# Fitting a nanobody to a DUF1064 domain-containing protein

How do you cover a surface where oily rings lie beside charged and polar groups? This site on a DUF1064 domain-containing protein mixes tryptophans and phenylalanines with arginine, lysine and exposed backbone. Burying nonpolar surface is generally favorable, but a polar group that loses its water needs a new partner.

The target sequence is: MNKLESEYAQRLEALKACGEIIWWSFESVKLRLADNTFYTPDFFVQRVDGSFEVHETKGFMRDDANVKLKVANEFFPWTFYLVRKEVGGFGWDIRKIGNKDF

The starting nanobody is: QVQLQESGGGLVQPGGSLRLSCAASGSIDDDAFVGWYRQAPGKQREPVAISFSEDGTYYAEPVKGRFTISRDNAQNKVYLQMNSLKPEDTAVYYCWLFDQRRRSESWGQGTQVTVSS

Predicted starting complex, target first:
Amino acid sequence: MNKLESEYAQRLEALKACGEIIWWSFESVKLRLADNTFYTPDFFVQRVDGSFEVHETKGFMRDDANVKLKVANEFFPWTFYLVRKEVGGFGWDIRKIGNKDF
Amino acid sequence: QVQLQESGGGLVQPGGSLRLSCAASGSIDDDAFVGWYRQAPGKQREPVAISFSEDGTYYAEPVKGRFTISRDNAQNKVYLQMNSLKPEDTAVYYCWLFDQRRRSESWGQGTQVTVSS
């Protein structure tokens, strides 16, 4: 876990403590995209309503990792987020994948 | 749709052990998520243990070190070994599976576990 991922994990722990999510896991999930083709998200999260989310921290992203993320978003009935540090602050910029306003 | 059936529940004294079994009606793929949830009276159903693949596993904090999830994909079975049981573990335990190829989940009917002296 790099520095960016560690800092985001602290935010996920805070969300868990305040009752917004049940649990989260780092790089422990393999999403099947095709035969012998898998995507491992940075964070897999379950919200209190039972729904799953993927949170992908965006430091440096290879083109093939970006393709896998977009394909996973099309295949799974879950919400996929790109997460980066807010410019000039200590907050987070969290964007839902497939939102054309971003 | 895969059907799930739990067994192995019952009454046990504090400090005792139980092994829950879950039989699936069809094949459990290596990439399937399998897990155990529980629900105590008046409470919401909560995850106990989830195996995301052969490599990744989640355990709820109250059960870490006491419960072990395992799977036997060749026999289409999922297990929960429960050791050092406490009265707080009293609940209905549900087997859960997420089929990545169908993008769907399945639930068992539940098995009662009661820990009481």

All structures and binding outcomes here are computed, with no measurements behind them. Residues are numbered sequentially along each chain, not by an antibody scheme. Each trial mutates the template, meaning the best binder so far.

## 1. Phe33 to Arg

How would you rate Phe33 to Arg as a change to binding? Very harmful, the prediction says. In CDR1, Phe33 rests against the target's Val29, Phe44 and Trp78. With arginine, the binder finds no reliable placement, probably because a charge is costly to bury among these nonpolar side chains.

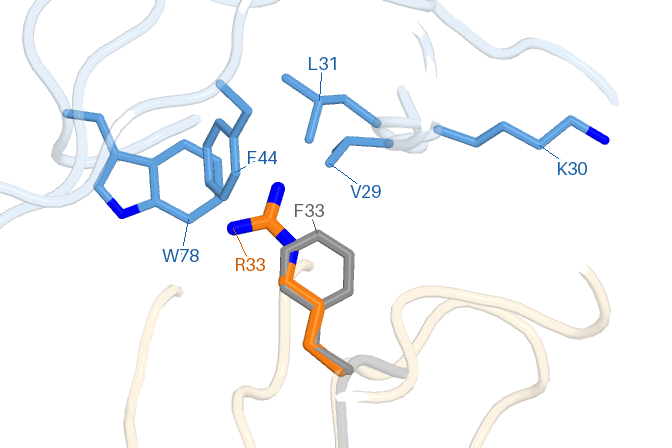
Phe33 (gray) to Arg (orange), overlaid on the earlier pose, with target residues including Val29, Phe44 and Trp78 in blue. These views use one predicted model apiece and draw its polar contacts as dashes; some don't hold up in repeat predictions, and the text doesn't count them.

## 2. Phe33 to Tyr

Would you expect Phe33 to Tyr to help the binder engage the target? No, it is predicted to hinder engagement severely. Tyrosine keeps the ring and adds only a hydroxyl, yet no convincing complex emerges. The patch around target Val29 and Phe44 may offer that hydroxyl neither room nor a partner.

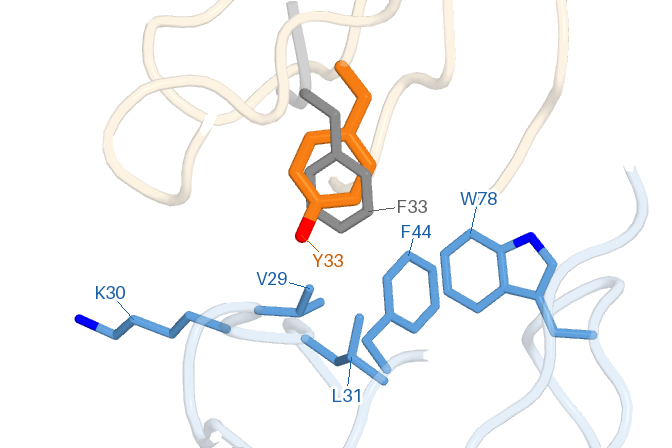
Phe33 to Tyr beside target Val29, Phe44 and Trp78.

## 3. Phe98 to Ser

If the Phe98 to Ser variant were built, would it beat the template? Probably not; it is predicted to fall short. In CDR3, Phe98 lies against target Phe76 and Trp78, whereas little serine holds no lasting contact. The binder shifts, losing the salt bridge from its Asp31 to target Arg32 and the hydrogen bond from its Gln100 to the backbone of target Lys30.

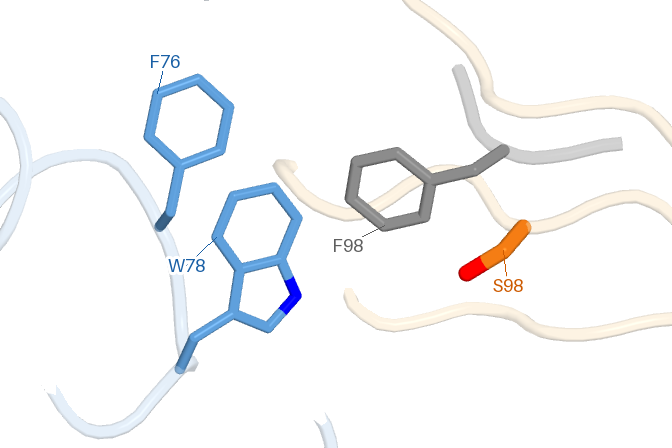
Phe98 to Ser with target Phe76 and Trp78.

## 4. Phe52 to Gly

Would Phe52 to Gly be a step backward? Yes, predicted binding worsens. The binder's Phe52, in CDR2, covers target Trp23, Val29 and Phe44. Glycine leaves the docking uncertain, presumably because it removes that cover and loosens the loop.

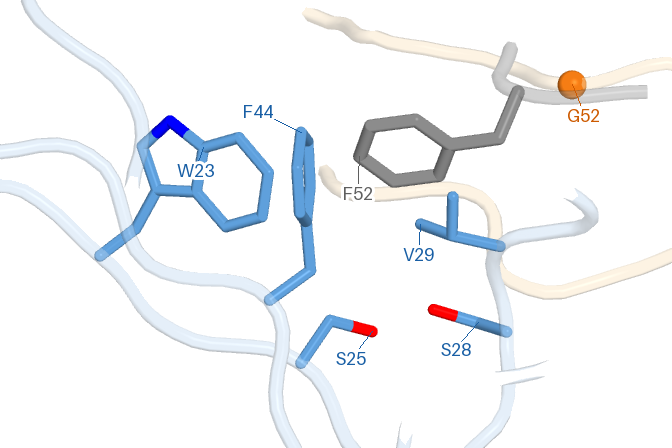
Phe52 to Gly, overlaid on the earlier pose, with target Trp23, Val29 and Phe44.

## 5. Phe98 to Lys

Is binding lower or higher after Phe98 to Lys? Much lower, as modelled. A flexible, charged chain replaces the ring that meets target Phe76 and Trp78, and no dependable pose results. Length alone seems a poor substitute for a flat nonpolar face.

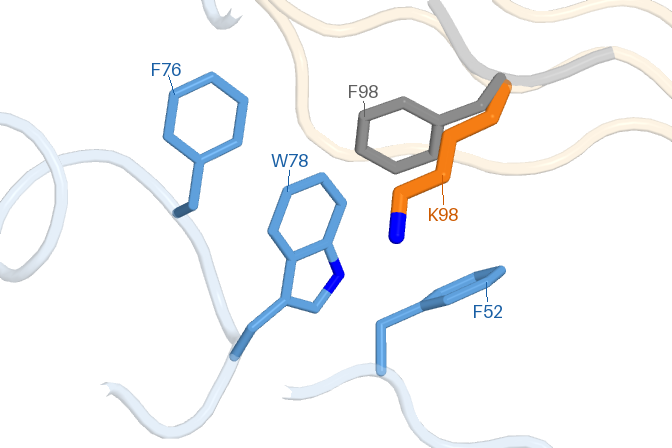
Phe98 to Lys, overlaid on the earlier pose, with target Phe52, Phe76 and Trp78.

## 6. Arg101 to Glu

How does Arg101 to Glu rate as a modification? Most likely neutral, by prediction. Arg101 in CDR3 leans on target Arg32 despite their like charges, and glutamate forms a salt bridge there instead. Lost packing and the cost of shedding water may offset the attraction. The starting design remains the template.

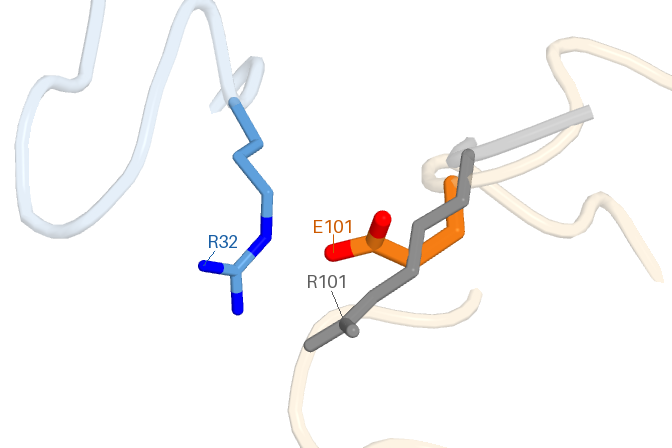
Arg101 to Glu beside target Arg32.

## 7. Arg103 to Ile

Would you expect Arg103 to Ile to help engagement? Yes, it is predicted to help. Arg103 in CDR3 touches target Phe75 and hydrogen-bonds to its backbone. Isoleucine settles against target Phe76 and Pro77 instead, while the binder's Phe98 loses touch with that Phe76. Nonpolar packing appears to be worth more here than the hydrogen bond. This variant becomes the template.

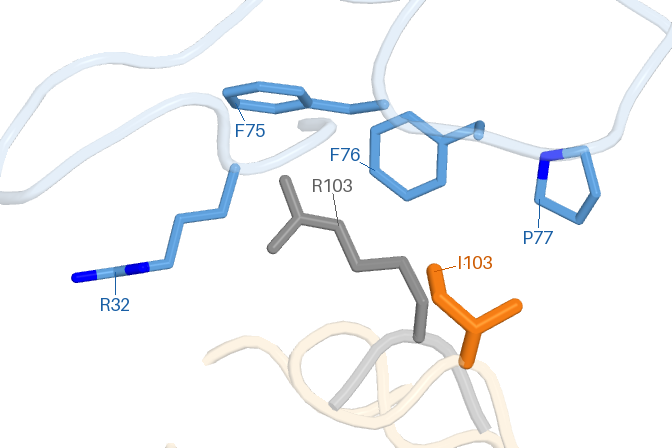
Arg103 to Ile with target Phe75, Phe76 and Pro77.

## 8. Ile103 to Ala

Assuming Ile103 to Ala were built, would it outdo the template? Probably not; its computed binding is weaker. Where isoleucine presses on target Phe76 and Pro77, alanine only grazes Phe75 and Pro77. The binder's Phe98 regains target Phe76, but that does not compensate, suggesting that position 103 needs bulk as well as nonpolar character.

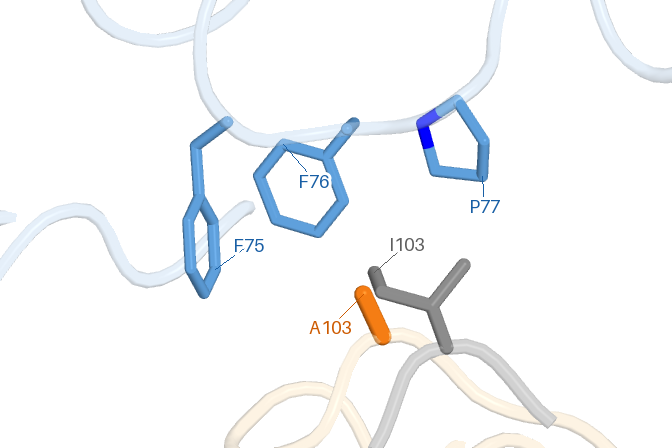
Ile103 to Ala with target Phe75, Phe76 and Pro77.

## 9. Phe98 to Asn

Would Phe98 to Asn set the binder back? Yes, modelled binding worsens sharply. In this template Phe98 still meets target Trp78, and with asparagine no clear binding arrangement appears. A short polar amide is probably a poor match for the broad indole ring.

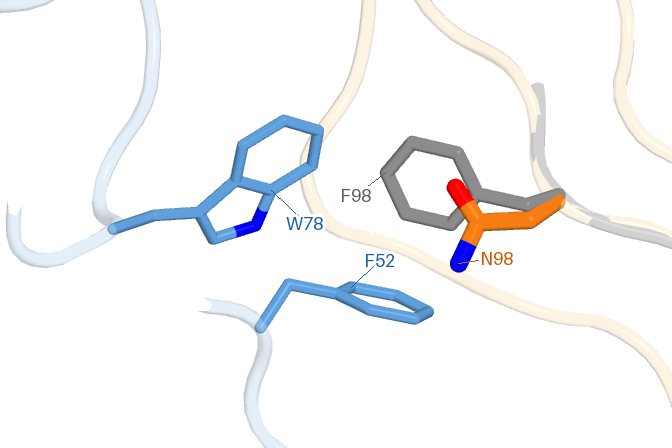
Phe98 to Asn, overlaid on the earlier pose, with target Phe52 and Trp78.

## 10. Phe52 to Lys

Does binding fall or rise after Phe52 to Lys? It is predicted to fall steeply. The binder's ring now spans target Trp23, Ser25, Ser28, Val29 and Phe44. Lysine gives no trustworthy pose, plausibly because this largely nonpolar patch cannot accommodate its charge.

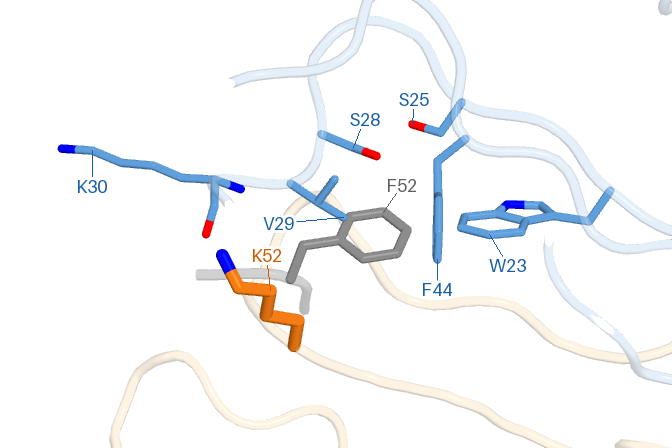
Phe52 to Lys with target Trp23, Ser25, Ser28, Val29 and Phe44.

## 11. Gln100 to Trp

How would you rate Gln100 to Trp? Very harmful to predicted binding. Gln100 in CDR3 hydrogen-bonds to the backbone of target Lys30 and Arg32 and touches Leu31. Tryptophan trades these for packing against target Phe76 and Trp78. Meanwhile the binder's Asp31 loses its salt bridge to target Arg32, and its Phe33 exchanges target Val29 for Trp78. New aromatic contact apparently cannot repay the lost polar pairing.

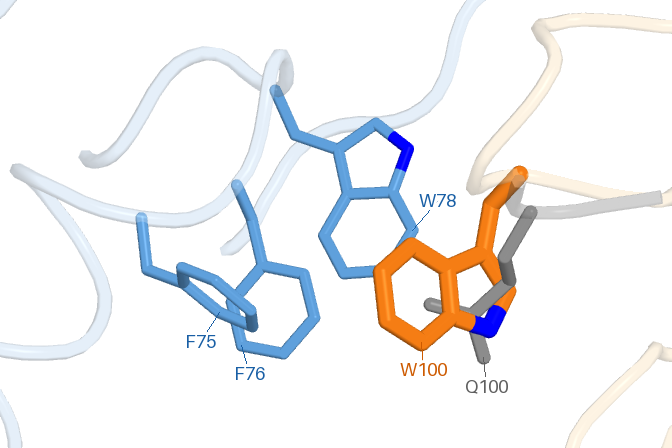
Gln100 to Trp, with the old binder overlaid on the new pose, near target Phe75, Phe76 and Trp78.

## 12. Phe98 to Ser, alongside Ile103

Would you expect Phe98 to Ser to help on the current template? No, it is expected to hinder binding greatly. Serine fails to replace the ring's contact with target Trp78, and the binder's Ile103 loses target Phe76. Its Arg101 reaches that Phe76 and its Arg102 finds target Gly50 and Phe52, but the rearrangement seems a poor exchange.

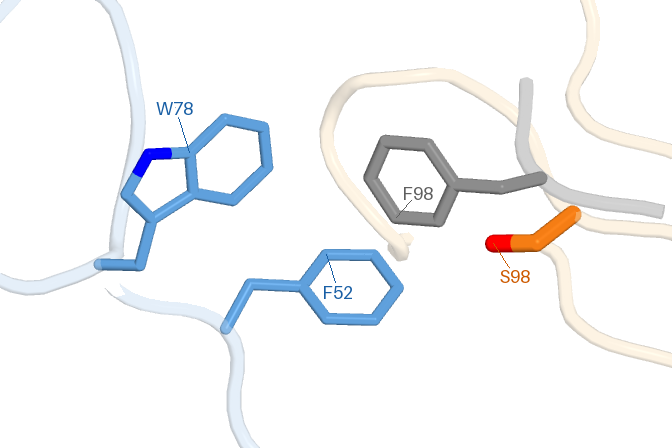
Phe98 to Ser with target Phe52 and Trp78.

## 13. Tyr58 to Trp

Would a Tyr58 to Trp variant beat the template? Probably not; the prediction puts it behind. Either ring at this CDR2 position lies against target Trp23, so the contacts do not explain the loss.

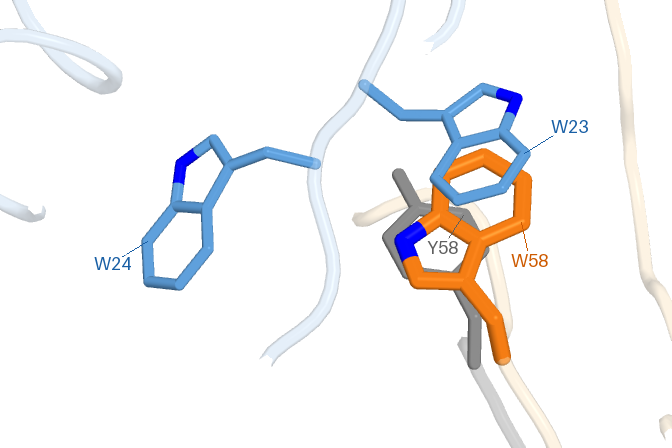
Tyr58 to Trp beside target Trp23 and Trp24.

## 14. Phe33 to Tyr, alongside Ile103

Would Phe33 to Tyr be a step backward on this template? Yes, a large one in predicted binding. Phe33 here contacts target Val29 and Phe44, and tyrosine again leaves the placement unresolved. The repeat strengthens the inference that the hydroxyl does not suit this patch.

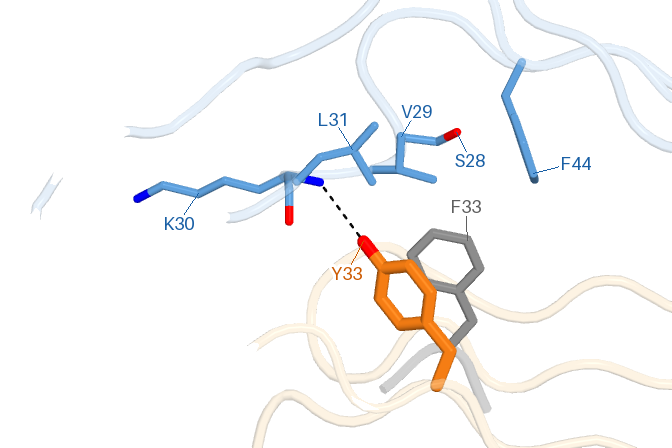
Phe33 to Tyr with target Val29, Leu31 and Phe44.

## 15. Phe98 to Trp

Is binding lower or higher after Phe98 to Trp? Lower, as computed. The larger ring meets target Phe76 and Pro77 instead of Trp78. Some neighboring contacts are gained, but the binder's Phe33 loses target Phe44, and its Pro47 and Ile50 lose target Trp23. The extra bulk may tilt the binder away from that side of the site.

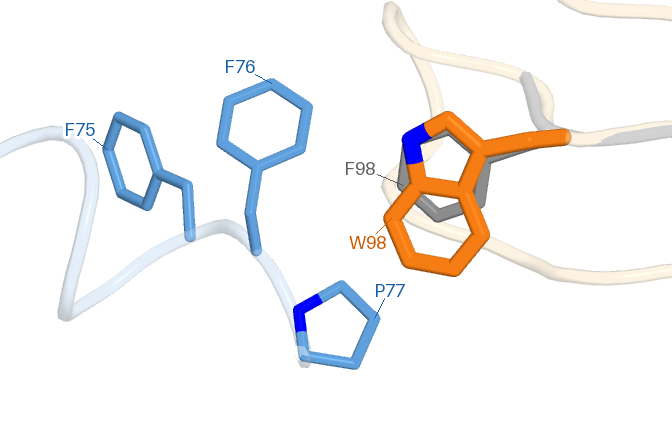
Phe98 to Trp, with the old binder overlaid on the new pose, near target Phe75, Phe76 and Pro77.

## 16. Gly56 to Val

How does Gly56 to Val rate as a modification? Beneficial, by prediction. Gly56 in CDR2 scarcely reaches target Ser28, whereas valine sits against it. Other contacts come and go: the binder's Phe98 regains target Phe76, for example, while its Phe33 loses target Phe44. Valine may fill a gap, stiffen the loop, or both. It joins Ile103 in the template.

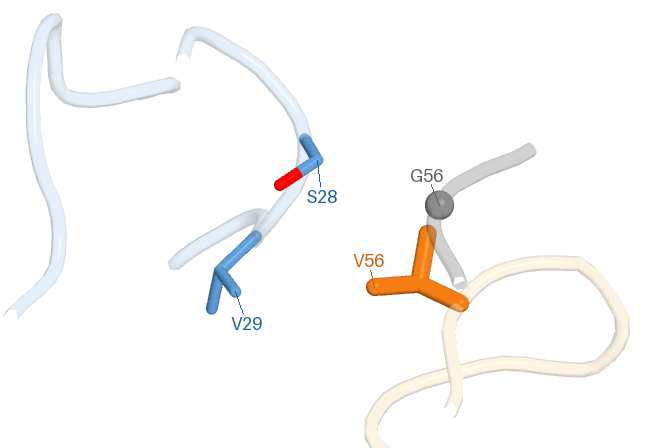
Gly56 to Val beside target Ser28 and Val29.

## 17. Val56 to Pro

Would you expect Val56 to Pro to help engagement? No, modelled engagement seems unaffected. Proline keeps the contact with target Ser28, and the binder's Ile50 picks up target Trp23. Either compact nonpolar side chain appears adequate, and the template keeps valine.

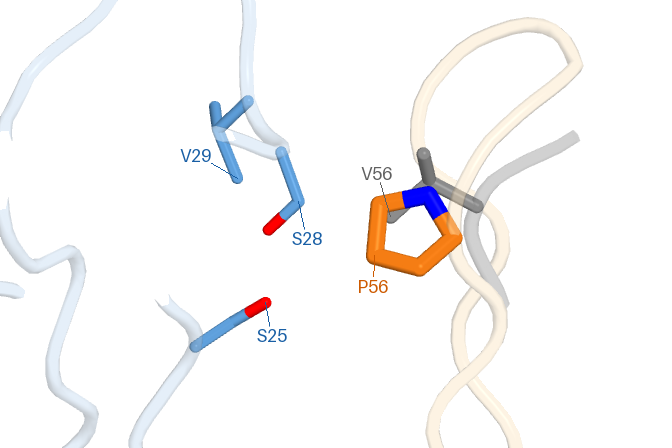
Val56 to Pro with target Ser25, Ser28 and Val29.

## 18. Ile50 to Leu

If Ile50 to Leu were built, would it beat the template? Most likely yes, according to the prediction. In CDR2, isoleucine only brushes target Gln46 and Phe52, and leucine is just as loosely placed by target Trp23 and Gln46. The binder's Asp31 gains contact with target Phe38, hinting at a subtle reseating, but the local contacts do not explain the gain. Leucine is carried forward.

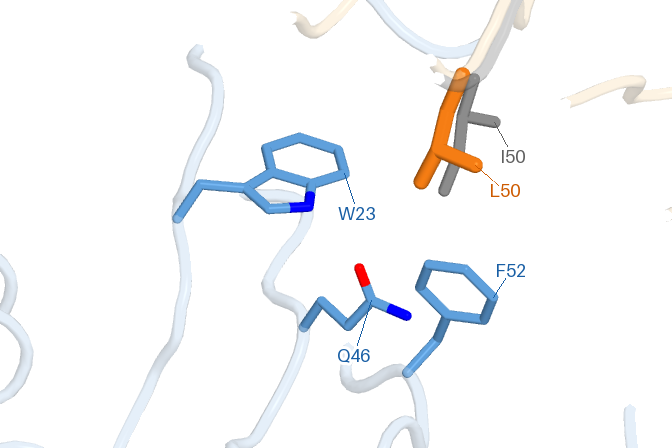
Ile50 to Leu with target Trp23, Gln46 and Phe52.

## What the target wants

The best design combines Arg103 to Ile, Gly56 to Val and Ile50 to Leu. It has a confidently modelled interface and is predicted to bind far better than the starting nanobody.

Its sequence is: QVQLQESGGGLVQPGGSLRLSCAASGSIDDDAFVGWYRQAPGKQREPVALSFSEDVTYYAEPVKGRFTISRDNAQNKVYLQMNSLKPEDTAVYYCWLFDQRRISESWGQGTQVTVSS

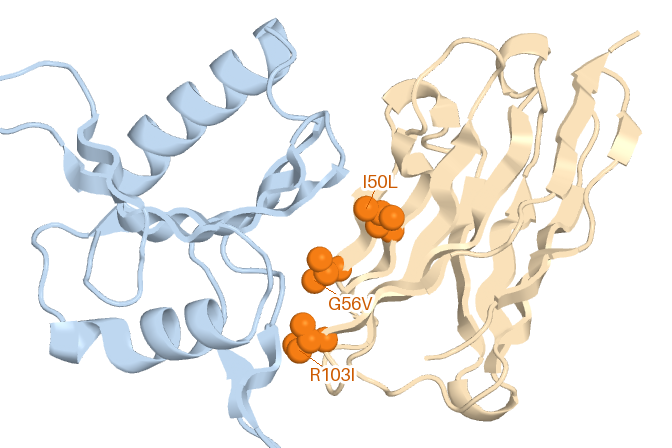
The final complex, with the target pale blue, the binder pale orange and its mutated side chains Leu50, Val56 and Ile103 as orange spheres.

The predictions favor a core of binder phenylalanines: Phe33 against target Val29 and Leu31, Phe52 over target Trp23, Val29 and Phe44, and Phe98 against target Phe76 and Trp78. Beside this core they favor keeping Gln100, which hydrogen-bonds to the target backbone near the salt bridge between binder Asp31 and target Arg32.

Around these anchors, the preferred binder has a substantial nonpolar side chain at 103, valine or proline at 56, leucine at 50 and tyrosine at 58. Position 101 accepts either arginine or glutamate.

The predictions argue against making the core rings smaller, charged or polar, even by a single hydroxyl at 33. They also warn against bulk for its own sake, since tryptophan lowers computed binding at 58, 98 and 100.